# Changing an antibody Fv against a peptidase M28 domain-containing protein

The target is a peptidase M28 domain-containing protein: MTKTFGTALNCIDGRTQIPVTKWLKRHFGVDYVDLITEPGMDRVLSQATYIELDRIRKNAVISIEAHHSKVIVVVGHYDCAANPVSDEQHFKDIQASVQTVRSWCLPVVVVGLWVDQFSDVYVIC

The starting antibody Fv, numbered sequentially along each chain: VH: QVQLQESGPGLVKPSQTLSLTCSFSGFQSSTSSDLVGWIRQPSGKGLEWLAHILSDPLIRYNPSLKSRLTISKDTSKNQVSLKITSVTAADTAVYFCARVDKEVMVLYSWGQGTLVTVSS VL: DIQMTQSTSSLSASVGDRVTITCRASQSNQYLRNWYQQKPGKAVKLLIYWVGNLASGVPSRFSGSGSGTDYTLTISSLQQEDFATYFCQQNYGLPLTFGQGTKLEIK

Predicted complex (target, then binder):
């Protein structure tokens, strides 16, 4: 029996981890989720340009190559201390972050997710 | 199973505002979290996405039409409305509403459509 | 904007045939791809979401596949009720966009 992995580029905020993991299990049938975190991941991936992005990218590559992860999700969420902007700006940050991750040309689907105050998960892009 | 019904004016004069309503049947209570998008199809042509409302404030518009579009939701009436200002003959189309699955962002259940003609 | 191209606007086939409809996206990478069926006088029906996931209530003769820019919808054994127009659609970015449609006709 082959165990399957997904990859989450998530905020450090613990309120997001279980909803995102459940979403990945429901829609991609993964057994495990590799969790790669930064405070305010949607801000970091939308704005950072150099060493921080490269470190996150290298961890994502390990998830893809070593664990054969079948999906990467990029997560923003409500009430984010490290990205204290409006919901609309979060949606833009998530979209820009997904473009950044897709530019890495990894052979997996990349999905942008929003976690709201009710722990509901929305696909942004 | 939820049924969607579009209603609109049938005929609208150029420069006026087109108002459309999407009504839901088969909903349980006002606690429904289902989400709605609008799509149009000019005669003999392809489909064009106009807007969707996923929650307040999660509203998205087609950028090419954004300045003329307003989508709003009335949860007490189980209705979603779309307004298009300053219409021209190019806005003549069949207008559809469809349910959006927030977890996969797909248009999973469509209404039958309503024809709107823009003509003097 | 991401353009979705269905190069074949019309396709003739017989009941029982295996039919493949293609769709190409203007940008490479892993874009989310959906397929819809439209018949005159009927509501548009979601068939396939996210490349290969079969929507609820859709017969197993429908399947989707593809990667990069090239995506396909396959009907393994065409039935009388499958004569319709098929649209691919992307939901990677705004605006959400559809292919021009491929009309599947008898004969």
């Amino acid at each position: 029996m082959t165990k399957t992995f997904g990859t989450a580029l998530n905020c450090i905020d613990g309120r997001t981890q279980i909803p995102v993991t459940k979403w990945l299990k429901r829609h991609f049938g993964v057994d495990y989720v590799d969790l790669i975190t930064e405070p305010g991941m949607d801000r970091v991936l939308s704005q950072a340009t150099y060493i921080e992005l490269d470190r996150i990218r290298k961890n994502a590559v390990i998830s893809i190559e070593a664990h054969h992860s079948k999906v990467i999700v990029v997560v923003g969420h409500y009430d984010c201390a490290a990205n204290p902007v409006s919901d609309e700006q979060h949606f833009k940050d998530i979209q820009a972050s997904v473009q950044t991750v897709r530019s890495w040309c990894l052979p997996v689907v990349v999905v942008g997710l929003w976690v709201d105050q009710f722990s509901d998960v929305y696909v942004i892009c | 199973q939820v049924q969607l019904q579009e209603s609109g004016p049938g005929l609208v004069k150029p420069s006026q505002t087109l108002s459309l309503t999407c009504s839901f049947s088969g909903f349980q209570s006002s606690t429904s979290s289902d989400l709605v998008g609008w799509i149009r199809q000019p005669s003999g042509k392809g489909l064009e996405w106009l807007a969707h409302i996923l929650s307040d404030p999660l509203i998205r518009y087609n950028p090419s039409l954004k300045s003329r579009l307003t989508i709003s939701k009335d949860t007490s009436k189980n209705q979603v409305s779309l307004k298009i200002t300053s219409v021209t003959a190019a806005d003549t189309a069949v207008y559809f509403c469809a349910r959006v699955d927030k977890e996969v962002m797909v248009l999973y259940s469509w209404g039958q459509g309503t024809l709107v003609t823009v003509s003097s | 904007d991401i353009q979705m191209t269905q190069s074949t606007s019309s396709l003739s086939a017989s009941v029982g045939d295996r039919v493949t409809i293609t769709c190409r996206a203007s940008q490479s990478n892993q874009y989310l791809r959906n397929w819809y069926q439209q018949k005159p006088g009927k509501a548009v029906k979601l068939l396939i979401y996210w490349v290969g996931n079969l929507a609820s209530g859709v017969p197993s003769r429908f399947s989707g596949s593809g990667s990069g820019t090239d995506y396909t919808l396959t009907i393994s054994s065409l039935q009388q009720e499958d004569f319709a127009t098929y649209f691919c659609q992307q939901n990677y970015g705004l605006p959400l966009t559809f292919g021009q449609g491929t009309k599947l006709e008898i004969k």

All structures and outcomes here are computed predictions, not laboratory measurements.

## Light-chain CDR2 and CDR3, and heavy-chain CDR2

What does light-chain W50K do to the starting design, the first template? Trp50 rests against the target's Trp23, His27 and Phe28. The mutant scores far below the template and is set aside. It cannot be placed reliably on the target, probably because a slim, charged lysine is a poor substitute for a broad ring in this aromatic cluster.

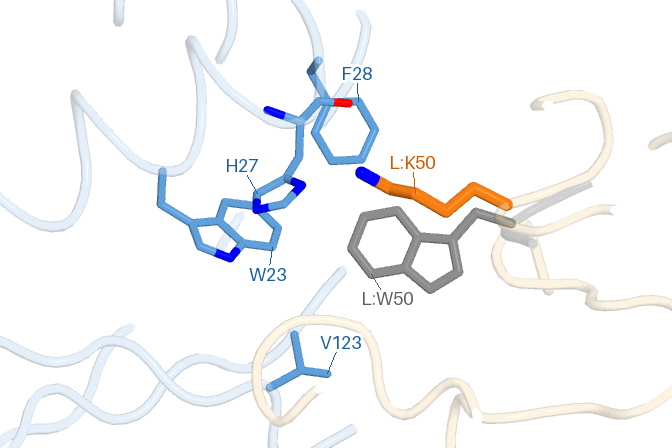
Light-chain W50K laid onto the earlier pose near target Trp23, His27 and Phe28, with the old side chain gray, the new one orange and target residues blue. Here and below, any dashes link polar atoms that lie close in one sampled model; the text goes by what most predictions agree on, which may be fewer bonds.

How does light-chain L94F fare? Leu94, in CDR3, only grazes the target's Gln95. The mutant ranks about level with the template, which stays as it is. Phenylalanine finds no lasting contact, so its extra surface appears to go unused in this pose.

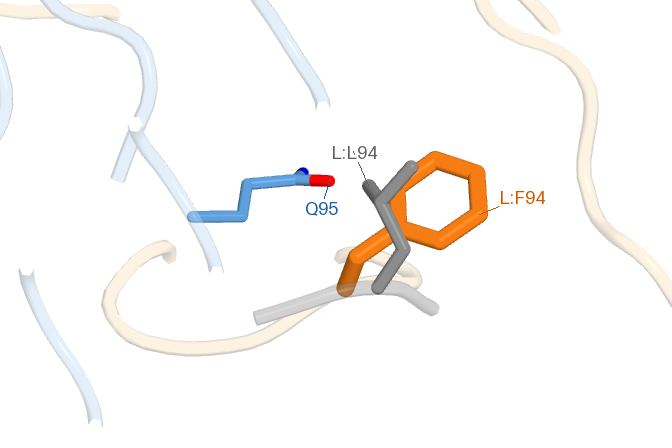
Light-chain L94F with target Gln95.

Does the branching of a side chain matter in heavy-chain L58I? Leu58, in CDR2, lies against the target's Phe91, Tyr122 and Ile124. The change is predicted to be harmless but brings no gain, so leucine stays. Isoleucine touches the same residues, suggesting that this hydrophobic patch accepts either shape.

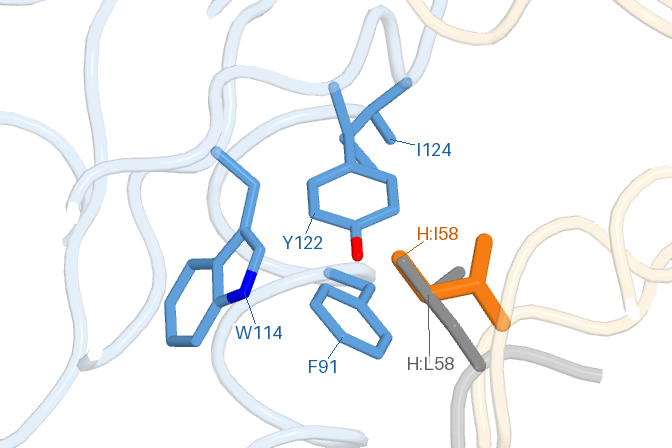
Heavy-chain L58I with target Phe91, Trp114, Tyr122 and Ile124.

## Heavy-chain CDR3 beside the target's strand

What happens with heavy-chain K102W? Lys102 lies along the target's Asp120 and Tyr122, forms a salt bridge with Asp120, and shares a backbone-to-backbone hydrogen bond with target Val123. The modelled interaction gets much weaker, and the change is dropped. No dependable pose emerges; the bulky indole may keep the two backbones from pairing.

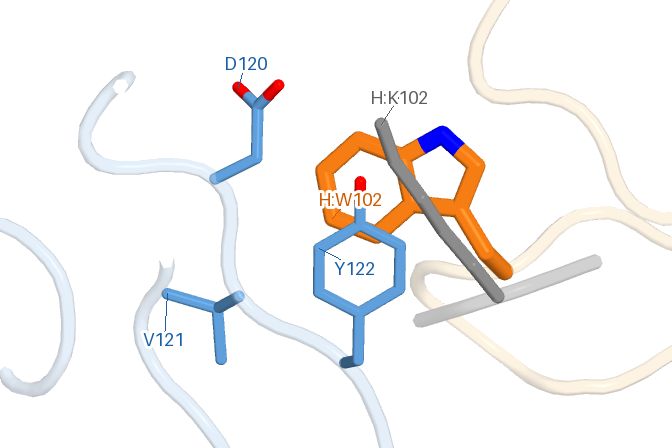
Heavy-chain K102W with target Asp120, Val121 and Tyr122.

And heavy-chain K102F? This puts a single ring in place of the same lysine beside target Asp120 and Tyr122. The mutant badly underperforms the template in silico and is discarded. Its placement is also uncertain. Lost charge, added bulk or the ring's lack of polarity could each contribute.

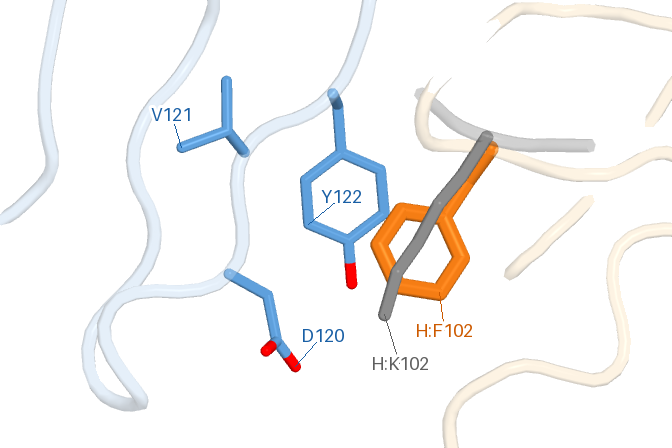
Heavy-chain K102F with target Asp120, Val121 and Tyr122.

What about heavy-chain K102Y? Tyrosine carries a hydroxyl that could in principle bond with the lysine's partner, target Asp120. The mutant ranks far lower, so Lys102 remains. Again no convincing pose is found, suggesting that large aromatic side chains fit poorly here even with a polar tip.

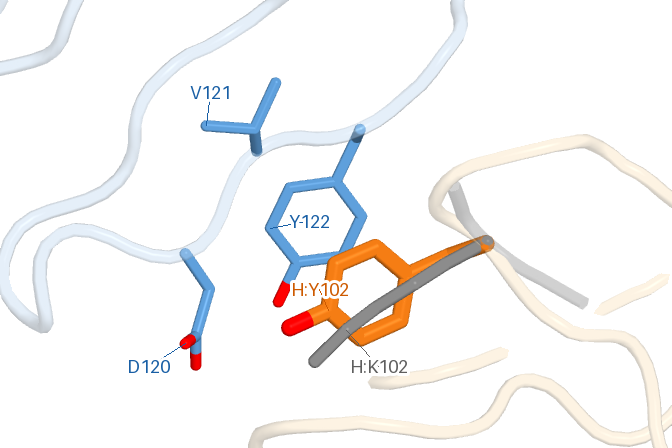
Heavy-chain K102Y with target Asp120, Val121 and Tyr122.

## The light-chain loops at the interface edge

What comes of light-chain N53R? Asn53, in CDR2, has no consistent contact with the target. The change is predicted to be helpful, and this mutant becomes the template. Arg53 hydrogen-bonds to the backbone of target His27, plausibly because it reaches farther than asparagine. Elsewhere, heavy-chain Ser55 gains a hydrogen bond to target Tyr122, and light-chain Tyr92 meets target Cys125.

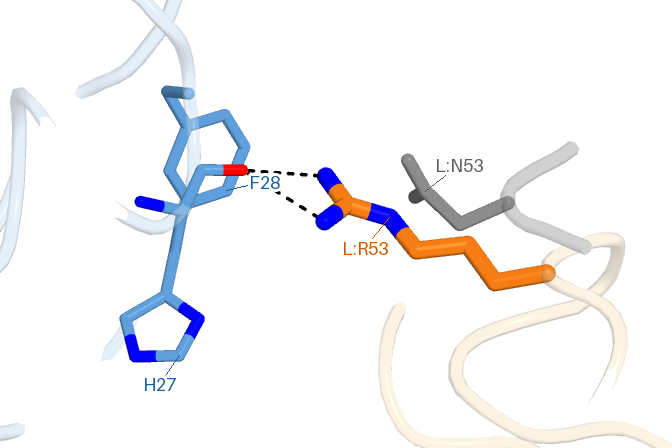
Light-chain N53R with target His27 and Phe28.

How does the template respond to light-chain P95S? Pro95, in CDR3, makes no lasting contact with the target. The modelled interaction gets much stronger, and the change is carried forward.

Ser95 has no regular target partner either, but contacts shift elsewhere. Heavy-chain Arg60 gains a salt bridge with target Glu88, heavy-chain Glu103 settles against target His27, and light-chain Asn29 makes a backbone hydrogen bond to target Arg102. Heavy-chain Met105 eases off target Val123, and light-chain Tyr92 leaves target Arg102. Removing proline's backbone constraint may let the Fv sit differently, though the contacts do not establish this.

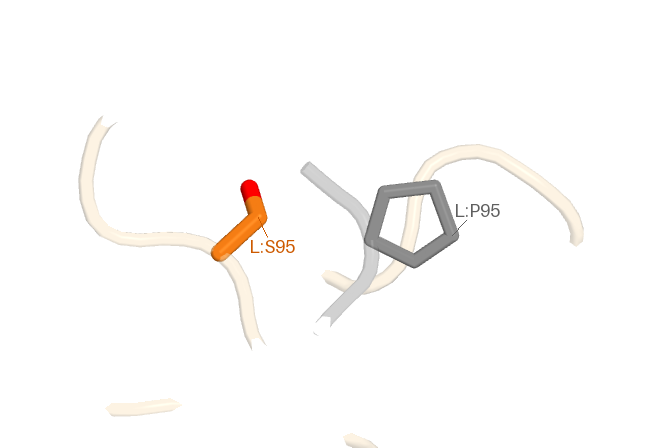
Light-chain P95S, with the old binder laid onto the new pose and no target residue near enough to draw.

## Both CDR3 loops

What is the effect of heavy-chain K102H? Lys102 still touches target Tyr122 and forms its salt bridge with target Asp120. The mutant scores about the same as the template and is not adopted. His102 loses Asp120 but keeps the Tyr122 contact and the backbone bond to target Val123, while heavy-chain Met105 regains its contact with Val123. The salt bridge thus seems dispensable in this template. Histidine may fit because it is smaller and more polar than the other rings, although those were tried in an earlier template.

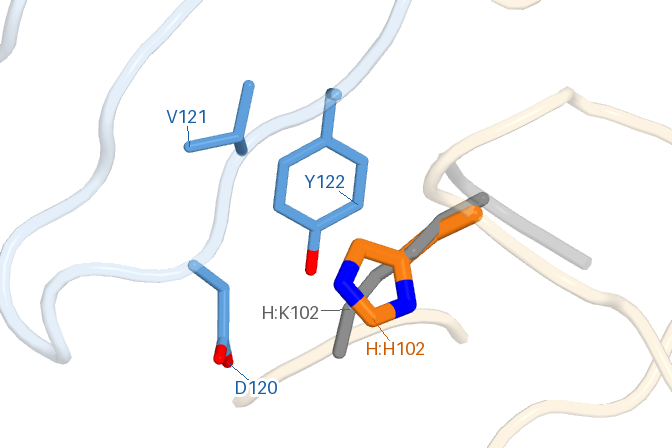
Heavy-chain K102H with target Asp120, Val121 and Tyr122.

What does light-chain L94F do in the current template? With light-chain N53R+P95S in place, Leu94 sits against the target's Phe91 and Ile124. The mutant outperforms the template in silico and replaces it. Phe94 keeps both contacts and also reaches target Tyr122. The same change was neutral earlier, so the larger ring probably pays off only once this position faces the hydrophobic patch.

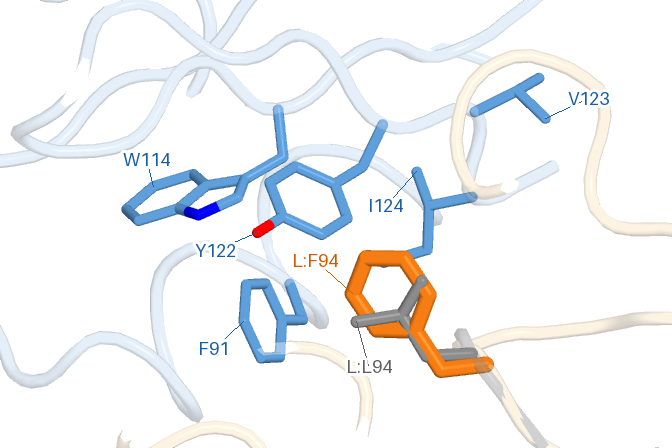
Light-chain L94F with target Phe91, Trp114, Tyr122, Val123 and Ile124.

How does heavy-chain K102H fare alongside light-chain Phe94? Lys102 retains its contacts with target Asp120, Tyr122 and Val123. The modelled interaction is essentially unchanged, and lysine stays. Histidine again gives up Asp120 while preserving the Tyr122 contact and the backbone bond, supporting the idea that fit matters more than charge here.

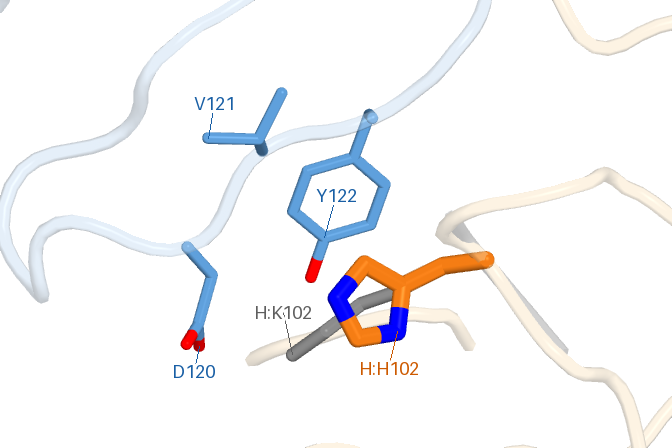
Heavy-chain K102H beside target Asp120, Val121 and Tyr122.

What follows from heavy-chain M105V? In this template, Met105 only brushes the target's Val123. The change is predicted to be very harmful and is left out. Val105 does sit against Val123, but polar links vanish elsewhere: heavy-chain Ser55 to target Tyr122, heavy-chain Arg60 to target Glu88, and light-chain Gln30 to target Arg102. A short, branched residue in place of flexible methionine may reshape the loop and shift both chains.

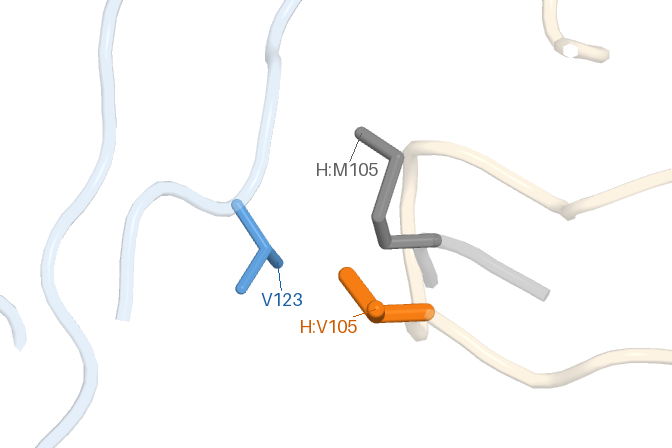
Heavy-chain M105V with target Val123.

Where does heavy-chain E103L rank? Glu103 lies against the target's Trp23 and His27, with a backbone hydrogen bond to Trp23, another hydrogen bond to His27 and a salt bridge to target Arg26. The mutant ranks much lower than the template, which keeps its glutamate. No trustworthy pose is obtained. Leucine's side chain offers neither charge nor hydrogen bonds, which likely costs the loop its anchor on this helix.

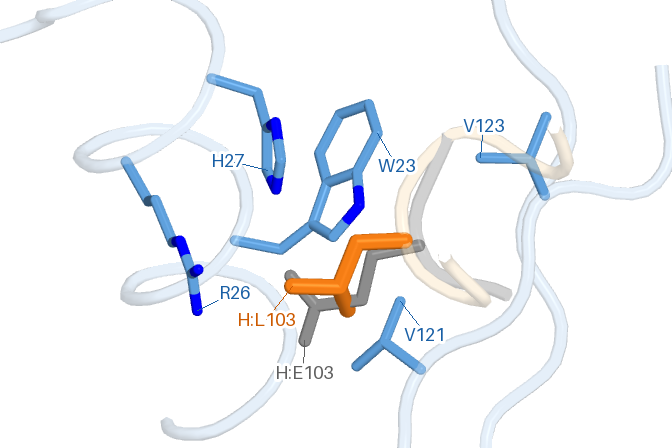
Heavy-chain E103L with target Trp23, Arg26, His27, Val121 and Val123.

## Heavy-chain CDR2 and CDR1

Does heavy-chain L58I make a difference in this template? Leu58 now touches target Phe91 and Tyr122, but no longer Ile124. The mutant scores on a par with the template and is not retained. Isoleucine meets the same two rings, so the isomers again look interchangeable.

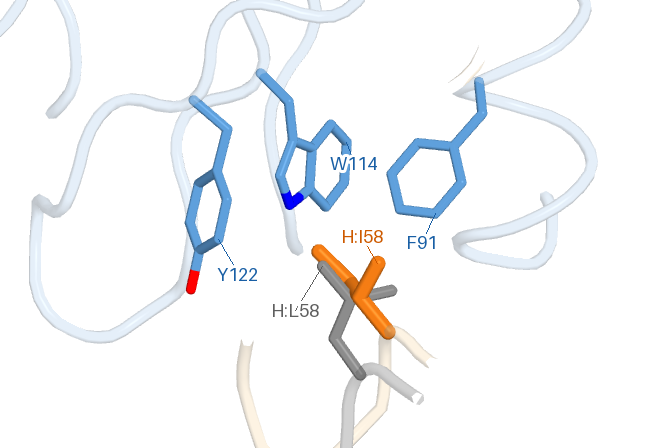
Heavy-chain L58I with target Phe91, Trp114 and Tyr122.

What is the result of heavy-chain S32R? Ser32, in CDR1, has no persistent target contact. The change is predicted to be neutral, and serine stays. Arg32 reaches target Phe118 and forms a salt bridge with target Asp120, so the contacts alone do not explain the lack of gain. The cost of ordering a flexible, charged side chain and stripping its water may cancel the benefit.

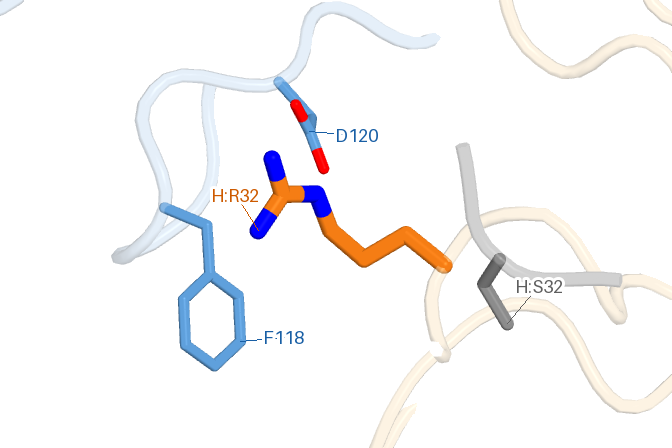
Heavy-chain S32R with target Phe118 and Asp120.

## The whole interface

Which design ranks highest overall? It carries light-chain N53R+L94F+P95S, scores far above the starting design, and has a confidently predicted interface.

Its sequence is: VH: QVQLQESGPGLVKPSQTLSLTCSFSGFQSSTSSDLVGWIRQPSGKGLEWLAHILSDPLIRYNPSLKSRLTISKDTSKNQVSLKITSVTAADTAVYFCARVDKEVMVLYSWGQGTLVTVSS VL: DIQMTQSTSSLSASVGDRVTITCRASQSNQYLRNWYQQKPGKAVKLLIYWVGRLASGVPSRFSGSGSGTDYTLTISSLQQEDFATYFCQQNYGFSLTFGQGTKLEIK

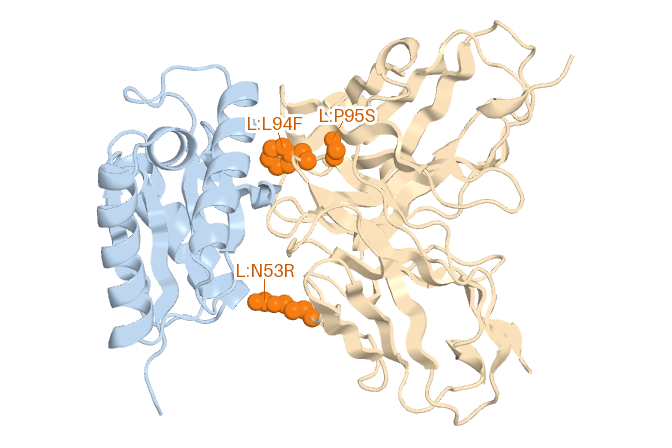
The final complex, with the target pale blue, the binder pale orange and side chains that differ from the start as orange spheres.

What does this target want from a binder? On the target helix bearing Trp23, Arg26, His27 and Phe28, the predictions favor a broad aromatic at light-chain Trp50, an acidic side chain at heavy-chain Glu103, and a long hydrogen-bond donor at light-chain Arg53.

Along the target's strand, they favor backbone pairing, from heavy-chain position 102 to target Val123 and from light-chain Gly93 to target Ile124. Lysine or histidine serves at position 102. The target's hydrophobic patch around Phe91 and Tyr122 takes leucine or isoleucine at heavy-chain position 58, and phenylalanine at light-chain position 94 once the pose brings it close. Serine is strongly preferred to proline at light-chain position 95, probably through loop shape. Polar links from heavy-chain Ser55 and Arg60 and light-chain Gln30 accompany the best pose, though none was tested directly.

The predictions argue against lysine at light-chain position 50 and, in the heavy chain, against large aromatics at 102, leucine at 103 and valine in place of Met105. They favor side chains that support the fit of the whole Fv, since an added local contact does not by itself ensure stronger modelled binding.